Target: HdeA/HdeB family protein

Target sequence: MRKLFWLVGISLVASTSVQAQVELKTYANADGYIDVQKLTCKQLVNTYQEDADFLGVWYSGWYNGLAKKHAINVPRVKENIHQVIVYCKANNDKTIIQAIDAILKSEKKK

Starting nanobody (VHH) sequence: QLQLVETGGGLVKPGGSLRLSCVVSGFSDSAYIMAWVRQAPGKELEWVSSIDDADGDTYYEDSVKGRFTISTDNAKNTLYLQMSSLKPEDTAVYYCARIDLLEAFLGKGFLHWGQGTQVTVSS

Predicted starting complex, target first:
Amino acid sequence: MRKLFWLVGISLVASTSVQAQVELKTYANADGYIDVQKLTCKQLVNTYQEDADFLGVWYSGWYNGLAKKHAINVPRVKENIHQVIVYCKANNDKTIIQAIDAILKSEKKK
Amino acid sequence: QLQLVETGGGLVKPGGSLRLSCVVSGFSDSAYIMAWVRQAPGKELEWVSSIDDADGDTYYEDSVKGRFTISTDNAKNTLYLQMSSLKPEDTAVYYCARIDLLEAFLGKGFLHWGQGTQVTVSS
């Protein structure tokens, strides 16, 4: 008496949920304004990469303007924006400002 | 509560040098920028130099470039301004300032000042 062997192919599919990307303007009010003090990490990671980079450059400009900087280190700015996005993927409940503060404090330790 | 205390001011002849110090005490859990700001008699406040604590990048007002150097010693919680080739136009009260970035982004009371130290450049 032969039992049929069921071929148990266990694919451990790490489900990366594909989230619909959200245009940045979706976060704006009817007049097109966004309160950048309140933007969340969840909003940052759910927008298109181009919009996430746009926000990153905007915050970088605000930060560097407070320091009176007239120049940026391009590789460092790009890496810092990337690290903020990575931080936000793991910390959806934080604001973008809190994420920036964490990354800047982490850079100081180097 | 943060306190900033400037020292190292004094009377110096033109071409001389001074080193200003600013000791920071108290606690803040924010990324920050340190700055030197000066006010000459009868003049407006002038932003002299700043340093970004996170990456060490610096700013200098054009009239002091090449003559002044801003630096920090984090082990001593101290900001420095090394001033060289001093001119009579550098005569001012020099203030240490700290900008707390998280508070600045939140529109809160983010700017902290010391009491100032007098620098006088005269023959």
């Amino acid at each position: 008496m032969r039992k049929l062997f069921w071929l148990v192919g266990i694919s451990l599919v790490a489900s990366t949920s594909v989230q619909a990307q959200v245009e940045l303007k979706t976060y704006a009010n009817a007049d097109g304004y966004i309160d950048v003090q309140k933007l969340t990490c969840k909003q940052l990671v759910n927008t298109y990469q181009e919009d996430a980079d746009f926000l990153g450059v905007w915050y970088s400009g605000w930060y560097n303007g407070l320091a009176k900087k007239h120049a940026i280190n391009v590789p460092r700015v790009k890496e810092n924006i990337h690290q903020v996005i990575v931080y936000c993927k793991a910390n959806n409940d934080k604001t973008i400002i809190q994420a920036i503060d964490a990354i800047l404090k982490s850079e100081k330790k180097k | 509560q943060l306190q900033l205390v400037e020292t190292g001011g004094g009377l110096v002849k033109p071409g001389g040098s001074l080193r200003l110090s600013c000791v920071v005490s108290g606690f803040s859990d924010s990324a920050y920028i340190m700055a030197w700001v000066r006010q000459a008699p009868g003049k407006e406040l002038e932003w002299v130099s700043s340093i970004d604590d996170a990456d060490g990048d610096t700013y200098y007002e054009d009239s002091v470039k090449g003559r002044f150097t801003i630096s920090t010693d984090n082990a001593k919680n101290t900001l420095y301004l090394q001033m060289s080739s001093l001119k009579p136009e550098d005569t001012a009260v020099y203030y240490c300032a700290r900008i707390d970035l998280l508070e600045a982004f939140l529109g809160k009371g983010f700017l902290h000042w010391g009491q100032g130290t007098q620098v006088t450049v005269s023959s």

All structures and binding effects described here were computed rather than measured, and would need testing by experiment.

## Candidate 1: S30A/L101M/F105N

With the starting design as the parent (the best design so far), S30A/L101M/F105N sharply lowered predicted affinity. In the binder's CDR3, L101 had rested on target Y63 and L66, and F105 on target W62, Y63 and I97, while S30 in CDR1 only grazed target D101. The candidate could not be placed reliably. Losing the aromatic ring was a plausible cause, but the mutations were not separated.

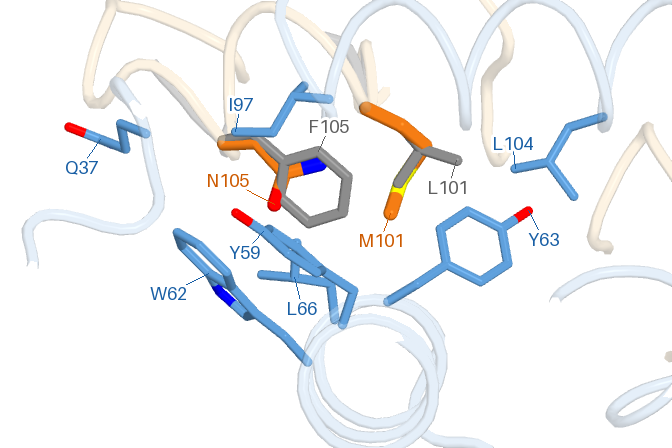
F105N and L101M near target W62, Y63, L66 and I97, with old side chains in gray, new ones in orange and target residues in blue. Dashes in these pictures mark polar contacts in a single prediction; the text follows the consensus of the predictions, so the two can differ.

## Candidate 2: D52S/A54S/F110L

In predicted binding, D52S/A54S/F110L was an improvement over the parent. In CDR2, S52 hydrogen-bonded to target K69, replacing the aspartate's salt bridge to K69 and hydrogen bond to target Y63. Binder S54 stayed against target L104 and gained a backbone hydrogen bond with K108. Position 110 made no lasting contact, but CDR3 gained packing against target I100 and D101. All three mutations were carried forward.

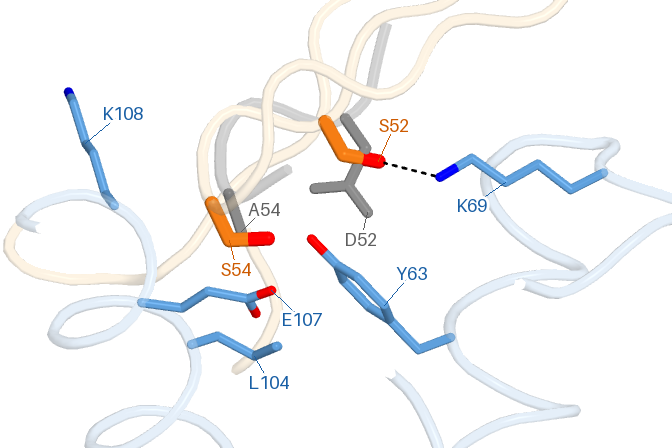
A54S and D52S beside target Y63, K69, L104 and K108.

## Candidate 3: D53E/S54F/L101K

The complex bearing D53E/S54F/L101K was predicted to be much looser than the parent's. Binder D53 had formed a salt bridge with target K108, S54 had touched L104, and L101 had lain against Y63, I100 and D101. No dependable pose emerged. A charge in the largely nonpolar site at 101, or a bulky ring at 54, may have been hard to accommodate.

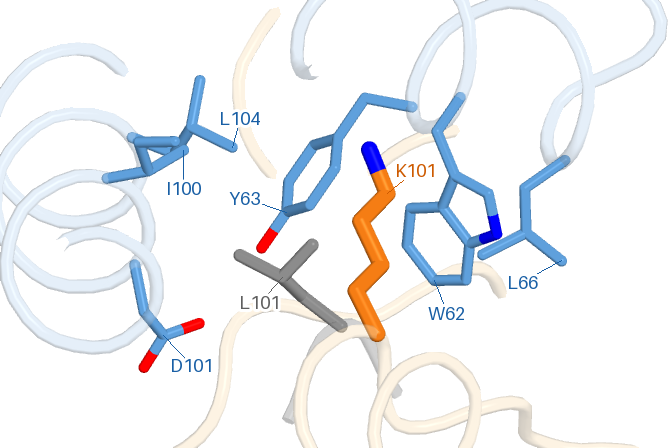
L101K among target Y63, I100, D101 and L104.

## Candidate 4: L102H/F105I

The computed verdict on L102H/F105I was strongly detrimental. In the parent, L102 met target D101, and F105 spread across target W62, Y63, L66 and I97. The model found no convincing arrangement for the variant. Isoleucine is hydrophobic but branches close to the backbone, so shape may have mattered, although the histidine could also have contributed.

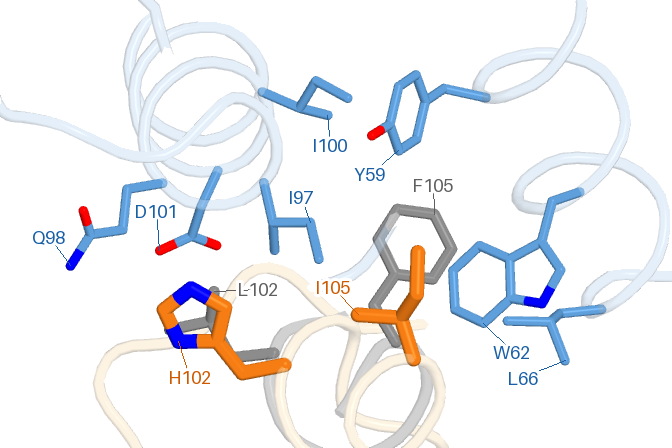
F105I and L102H near target W62, L66, I97 and D101.

## Candidate 5: S54A/L106S

Relative to the parent, S54A/L106S kept predicted affinity at about baseline. Binder A54 preserved both the contact with target L104 and the backbone bond with K108, suggesting that the serine hydroxyl was dispensable. In CDR3, S106 gained a backbone hydrogen bond to target Q37, which leucine had only brushed. The parent was retained.

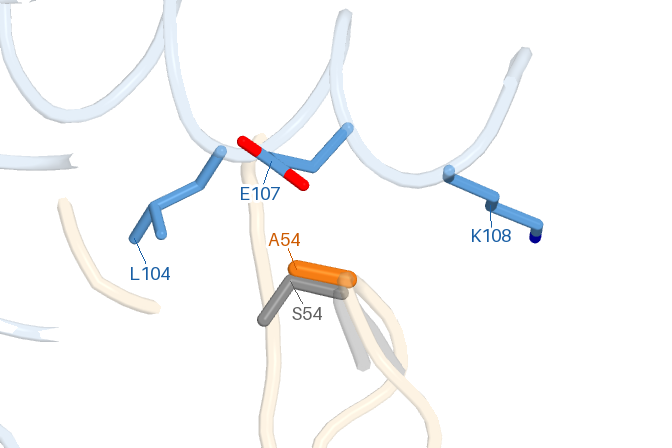
S54A beside target L104, E107 and K108.

## Candidate 6: L102E/G107P

For modelled binding, L102E/G107P was a large step backward. Binder L102 had leaned on target D101, and G107 had sat just within reach of Q37. The new contacts could not be established. Glutamate may have been repelled by target D101, and proline may have restricted a CDR3 backbone that needed glycine's freedom.

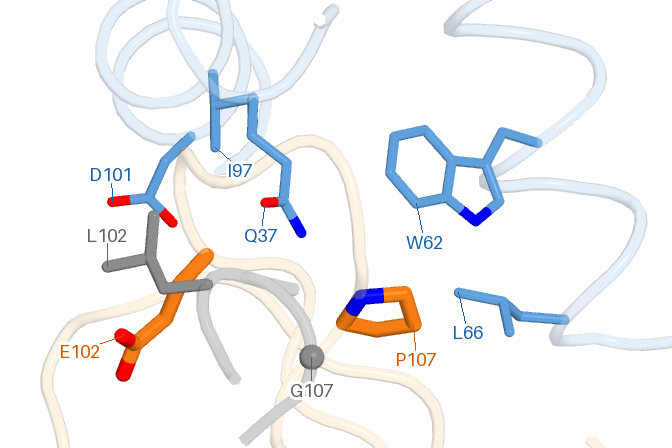
G107P and L102E laid onto the parent's pose, near target Q37, I97 and D101.

## Candidate 7: I33V/F105W

With I33V/F105W, the complex was expected to be looser than with the parent. The shorter V33 in CDR1 kept target A67 but lost Y63. Binder W105 reached target I100 in place of L66, while binder L101 came away from target I100 and D101. The larger ring may have displaced its neighbour, and new contacts elsewhere apparently did not compensate.

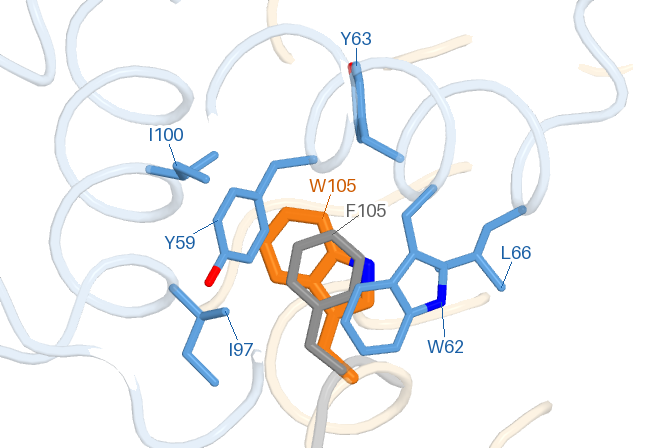
F105W against target W62, Y63, L66, I97 and I100.

## Candidate 8: S54V/L102R

The predictions judged S54V/L102R highly detrimental. Binder V54 still touched target L104 but lost the backbone bond with K108, and S52 switched its hydrogen bond from target K69 to Y63. Binder R102 lay against target D101 without forming a salt bridge. A branched side chain at 54 may have shifted CDR2, though its effect was not isolated.

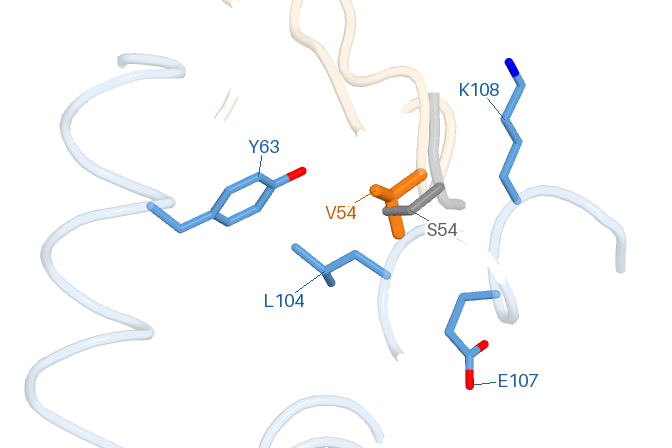
S54V near target Y63, L104, E107 and K108.

## Candidate 9: L102H/F105W

Against the parent, L102H/F105W greatly reduced computed affinity. Binder H102 contacted target I97 instead of D101. Tryptophan again exchanged target L66 for I100, and binder L101 again lost target I100 and D101. The repeat supported the idea that the indole crowded this part of CDR3.

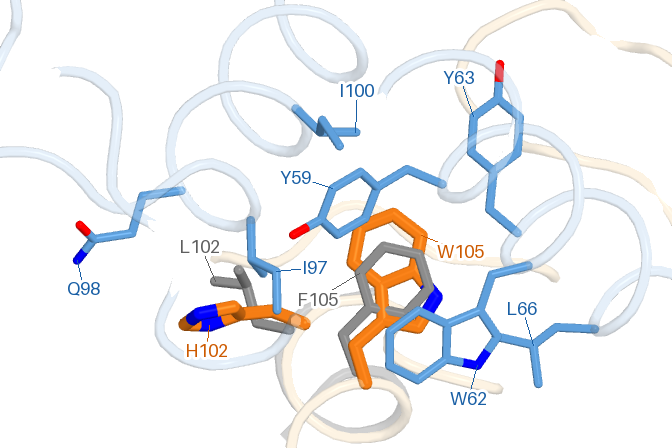
F105W and L102H near target W62, Y63, I97 and I100.

## Candidate 10: Y32R/F105W

Y32R/F105W was a step backward in predicted binding. In CDR1, a lightly contacting tyrosine gave way to a positive charge close to target K108, and binder D29 lost its salt bridge with K105. Once more, binder W105 reached target I100 as L101 let go of it. Repulsion and crowding could both have played a part.

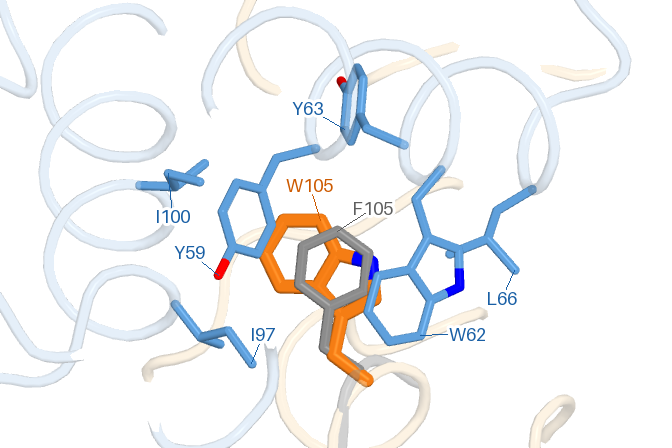
F105W among target Y59, W62, Y63, I97 and I100.

## Candidate 11: L102K/F105L

The modelled complex with L102K/F105L was about as tight as the parent's. Binder K102 formed a salt bridge with target D101 but also approached the like-charged K105. Binder L105 retained target W62, Y63 and I97, and L106 gained contacts with Q37 and I97, while binder I33 and L101 lost some packing. Gains and losses may have cancelled, and neither mutation was kept.

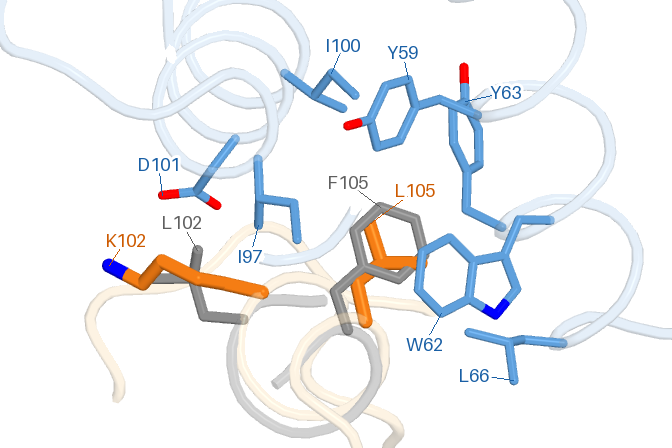
F105L and L102K beside target W62, Y63, I97 and D101.

## Candidate 12: S30H/S52G/L102E

S30H/S52G/L102E came out as detrimental in the calculations. Binder H30 gained a hydrogen bond to target D101, but E102 brought a negative charge near that same aspartate. Glycine at 52 gave up the bond to target K69, and CDR2 also lost its backbone bond with K108 and the salt bridge from D55 to R76, although D55 picked up K69. The losses appeared to outweigh the gains.

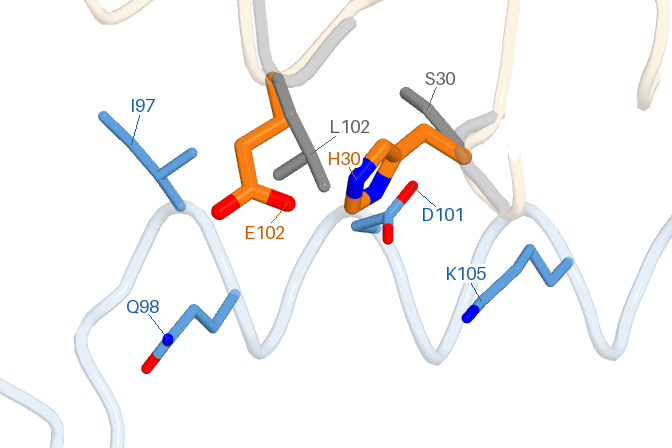
L102E and S30H around target I97, Q98, D101 and K105.

## Candidate 13: S50A/L101T/G107Y

Compared with the parent, S50A/L101T/G107Y cut predicted affinity steeply. Binder S50 in CDR2 had bonded to the backbone of target A67, L101 had covered Y63, I100 and D101, and G107 had skimmed Q37. With no trustworthy pose, the missing hydroxyl, the shorter side chain at 101 and the added bulk at 107 all remained possible causes.

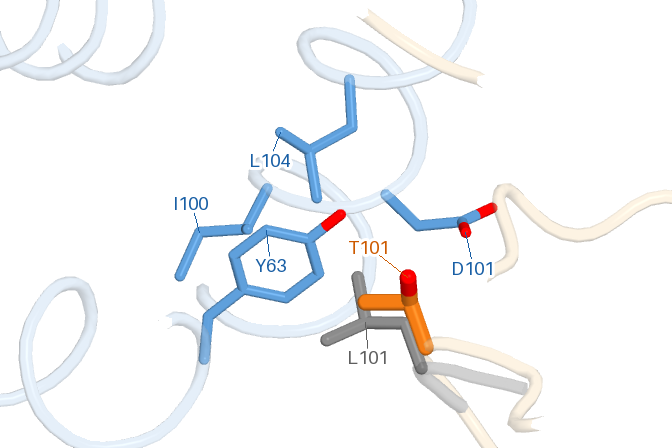
L101T near target Y63, I100, D101 and L104.

## Candidate 14: S30Q/A104W

In computed binding, S30Q/A104W was a setback. Binder Q30 stayed as peripheral as the serine, while W104 in CDR3 settled onto target L66 and L102 gained target I97 and Q98. Binder Y59 lost its contact with target K69. These changes were mostly gains and did not readily explain the result.

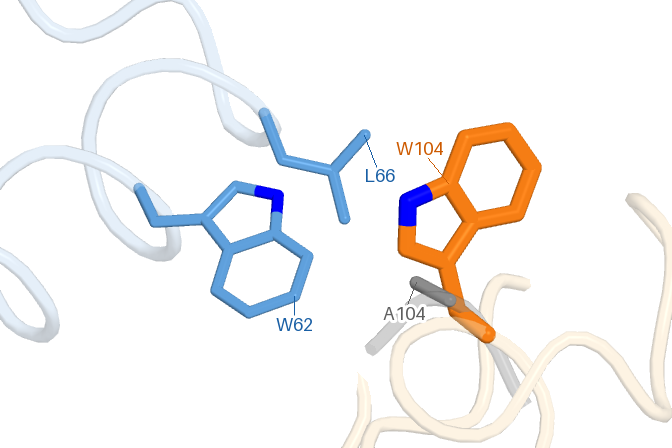
A104W beside target W62 and L66.

## Candidate 15: L106S/L111Y

The complex bearing L106S/L111Y was predicted to be tighter than the parent's. Binder S106 made a backbone hydrogen bond to target Q37. Also in CDR3, Y111 rested on target L66 and hydrogen-bonded to its backbone, where leucine had made no stable contact. A few contacts lapsed, including the bond from binder S50 to target A67. Since L106S had been neutral alongside S54A, the tyrosine was the likelier contributor, though it was never tested alone. Both mutations were carried forward.

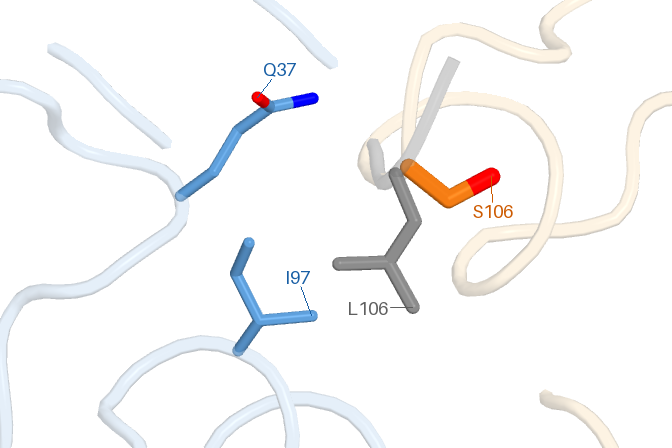
L106S near target Q37 and I97.

## Candidate 16: S30H/E103K/G107P

The predicted effect of S30H/E103K/G107P was severely detrimental. Binder H30 hydrogen-bonded to target D101, position 103 had no steady partner before or after, and P107 lost the faint contact with Q37. Binder I99 also slipped off target L66 and A67. Proline or the charge reversal may have acted indirectly by reshaping CDR3.

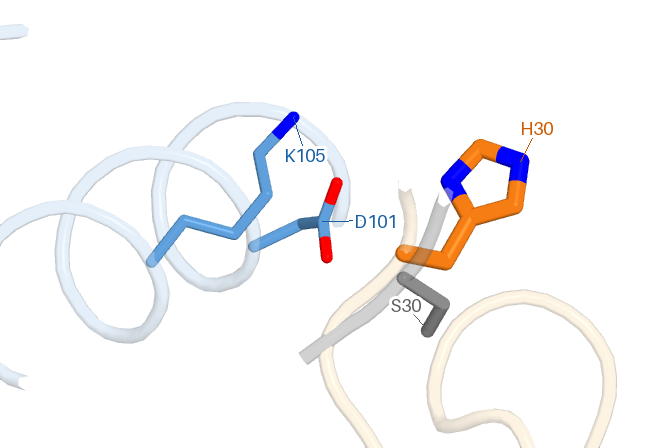
S30H beside target D101 and K105.

## Candidate 17: S28T/L102P

With the parent as the baseline, S28T/L102P raised predicted affinity. Position 28 in CDR1 remained off the interface, and P102 touched target D101 less than leucine had, so direct contacts did not explain the gain. Elsewhere, binder A104 met target Y63, S50 recovered its bond to A67 and binder Y59 returned to K68, although D29 lost its salt bridge with K105. Proline may have steadied a useful CDR3 shape. Both mutations were carried forward.

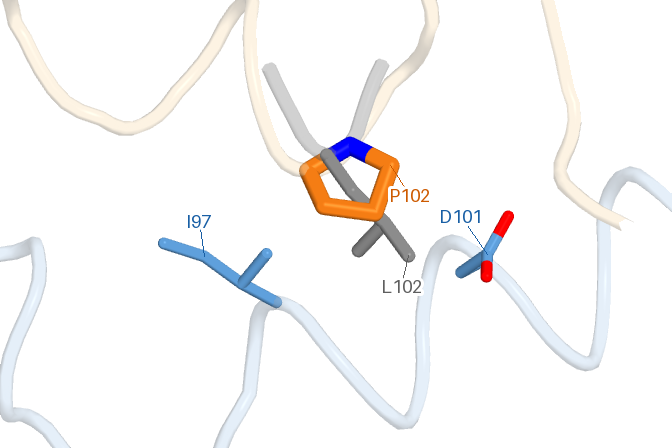
L102P near target I97 and D101.

## Candidate 18: S54L/D55L/F105M

In modelled binding, S54L/D55L/F105M fell far behind the parent. Binder L54 lost the backbone bond with target K108, and L55 could not keep the salt bridge with R76, as CDR2 made new contacts with Y63. Binder M105 held target W62, Y63 and I97 but missed target Y59 and I100, which phenylalanine had reached. Both loops seemed less well anchored.

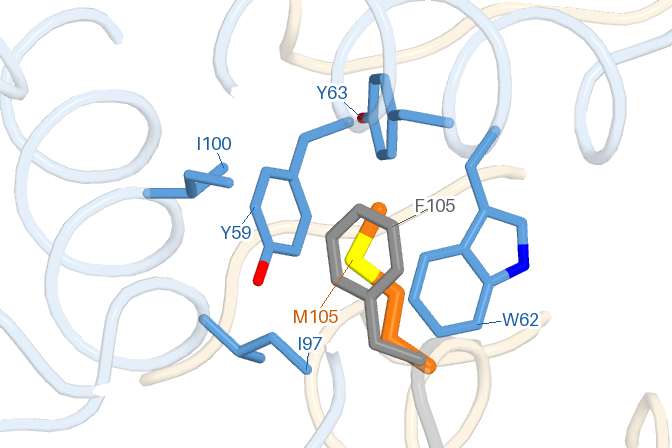
F105M among target Y59, W62, Y63, I97 and I100.

## Candidate 19: S54F/D55Y/F105V

S54F/D55Y/F105V was expected to give a much looser complex than the parent. The mutations put rings where binder S54 and D55 had engaged target K108 and R76, and shrank the side chain that had filled the patch around target W62 and Y63. The binding mode was too uncertain to read, but crowding, lost charge pairing and poorer hydrophobic coverage were all plausible.

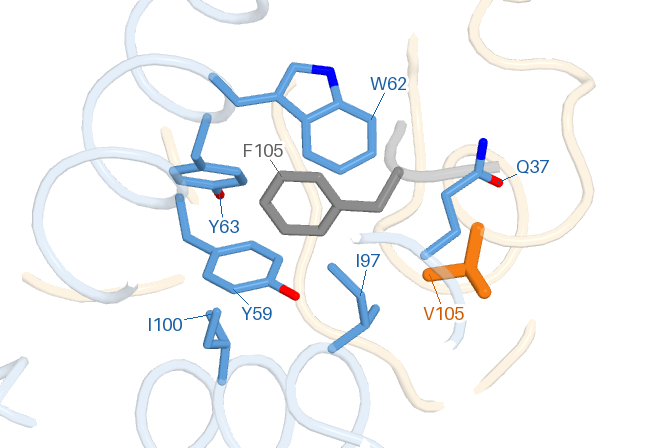
F105V near target Q37, Y59, W62, Y63, I97 and I100.

## Final design

The best design was candidate 17, which carried S28T/D52S/A54S/L102P/L106S/F110L/L111Y and was predicted to bind far better than the starting nanobody.

Final sequence: QLQLVETGGGLVKPGGSLRLSCVVSGFTDSAYIMAWVRQAPGKELEWVSSISDSDGDTYYEDSVKGRFTISTDNAKNTLYLQMSSLKPEDTAVYYCARIDLPEAFSGKGLYHWGQGTQVTVSS

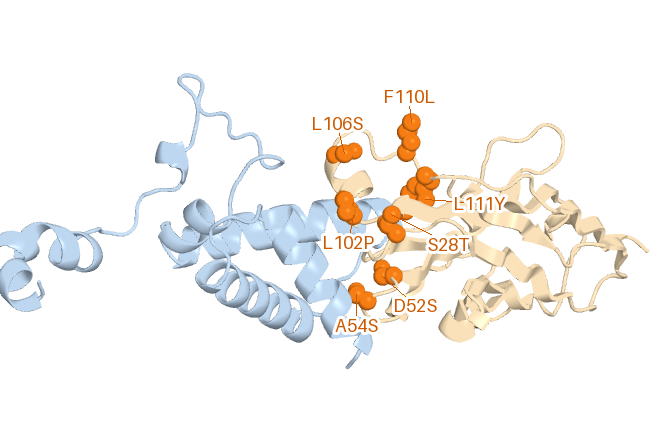
The final complex, with the target in pale blue, the binder in pale orange and side chains that differ from the start as orange spheres.

## What the predictions favored

The predictions favored a hydrophobic CDR3 core, with F105 on target Y59, W62, Y63, I97 and I100, and L101 on target Y63, D101 and L104. Every candidate that replaced L101 fared far worse. At 105, only leucine, paired with L102K, held level. Because mutations always came in groups, these preferences were inferences.

Around that core, the favored design had I33 against target Y63, L66 and A67, with S50 and Y111 bonding to the target backbone at A67 and L66. The backbone at binder 105 and 106 engaged target Q37, and the CDR1 backbone engaged Y63, D101 and K105. In CDR2, acidic D53, D55 and D57 matched the target's basic K108, R76 and K69. Serine served at 52, and a small serine or alanine at 54 fitted beside target L104. Proline suited position 102 despite making little contact.

Changes to avoid, on these predictions, were larger residues at binder 54, loss of the charge at 55, tryptophan or beta-branched residues at 105, and replacement of L101 or G107. Candidates that introduced like charges, with E102 near target D101 or R32 near target K108, were also disfavored.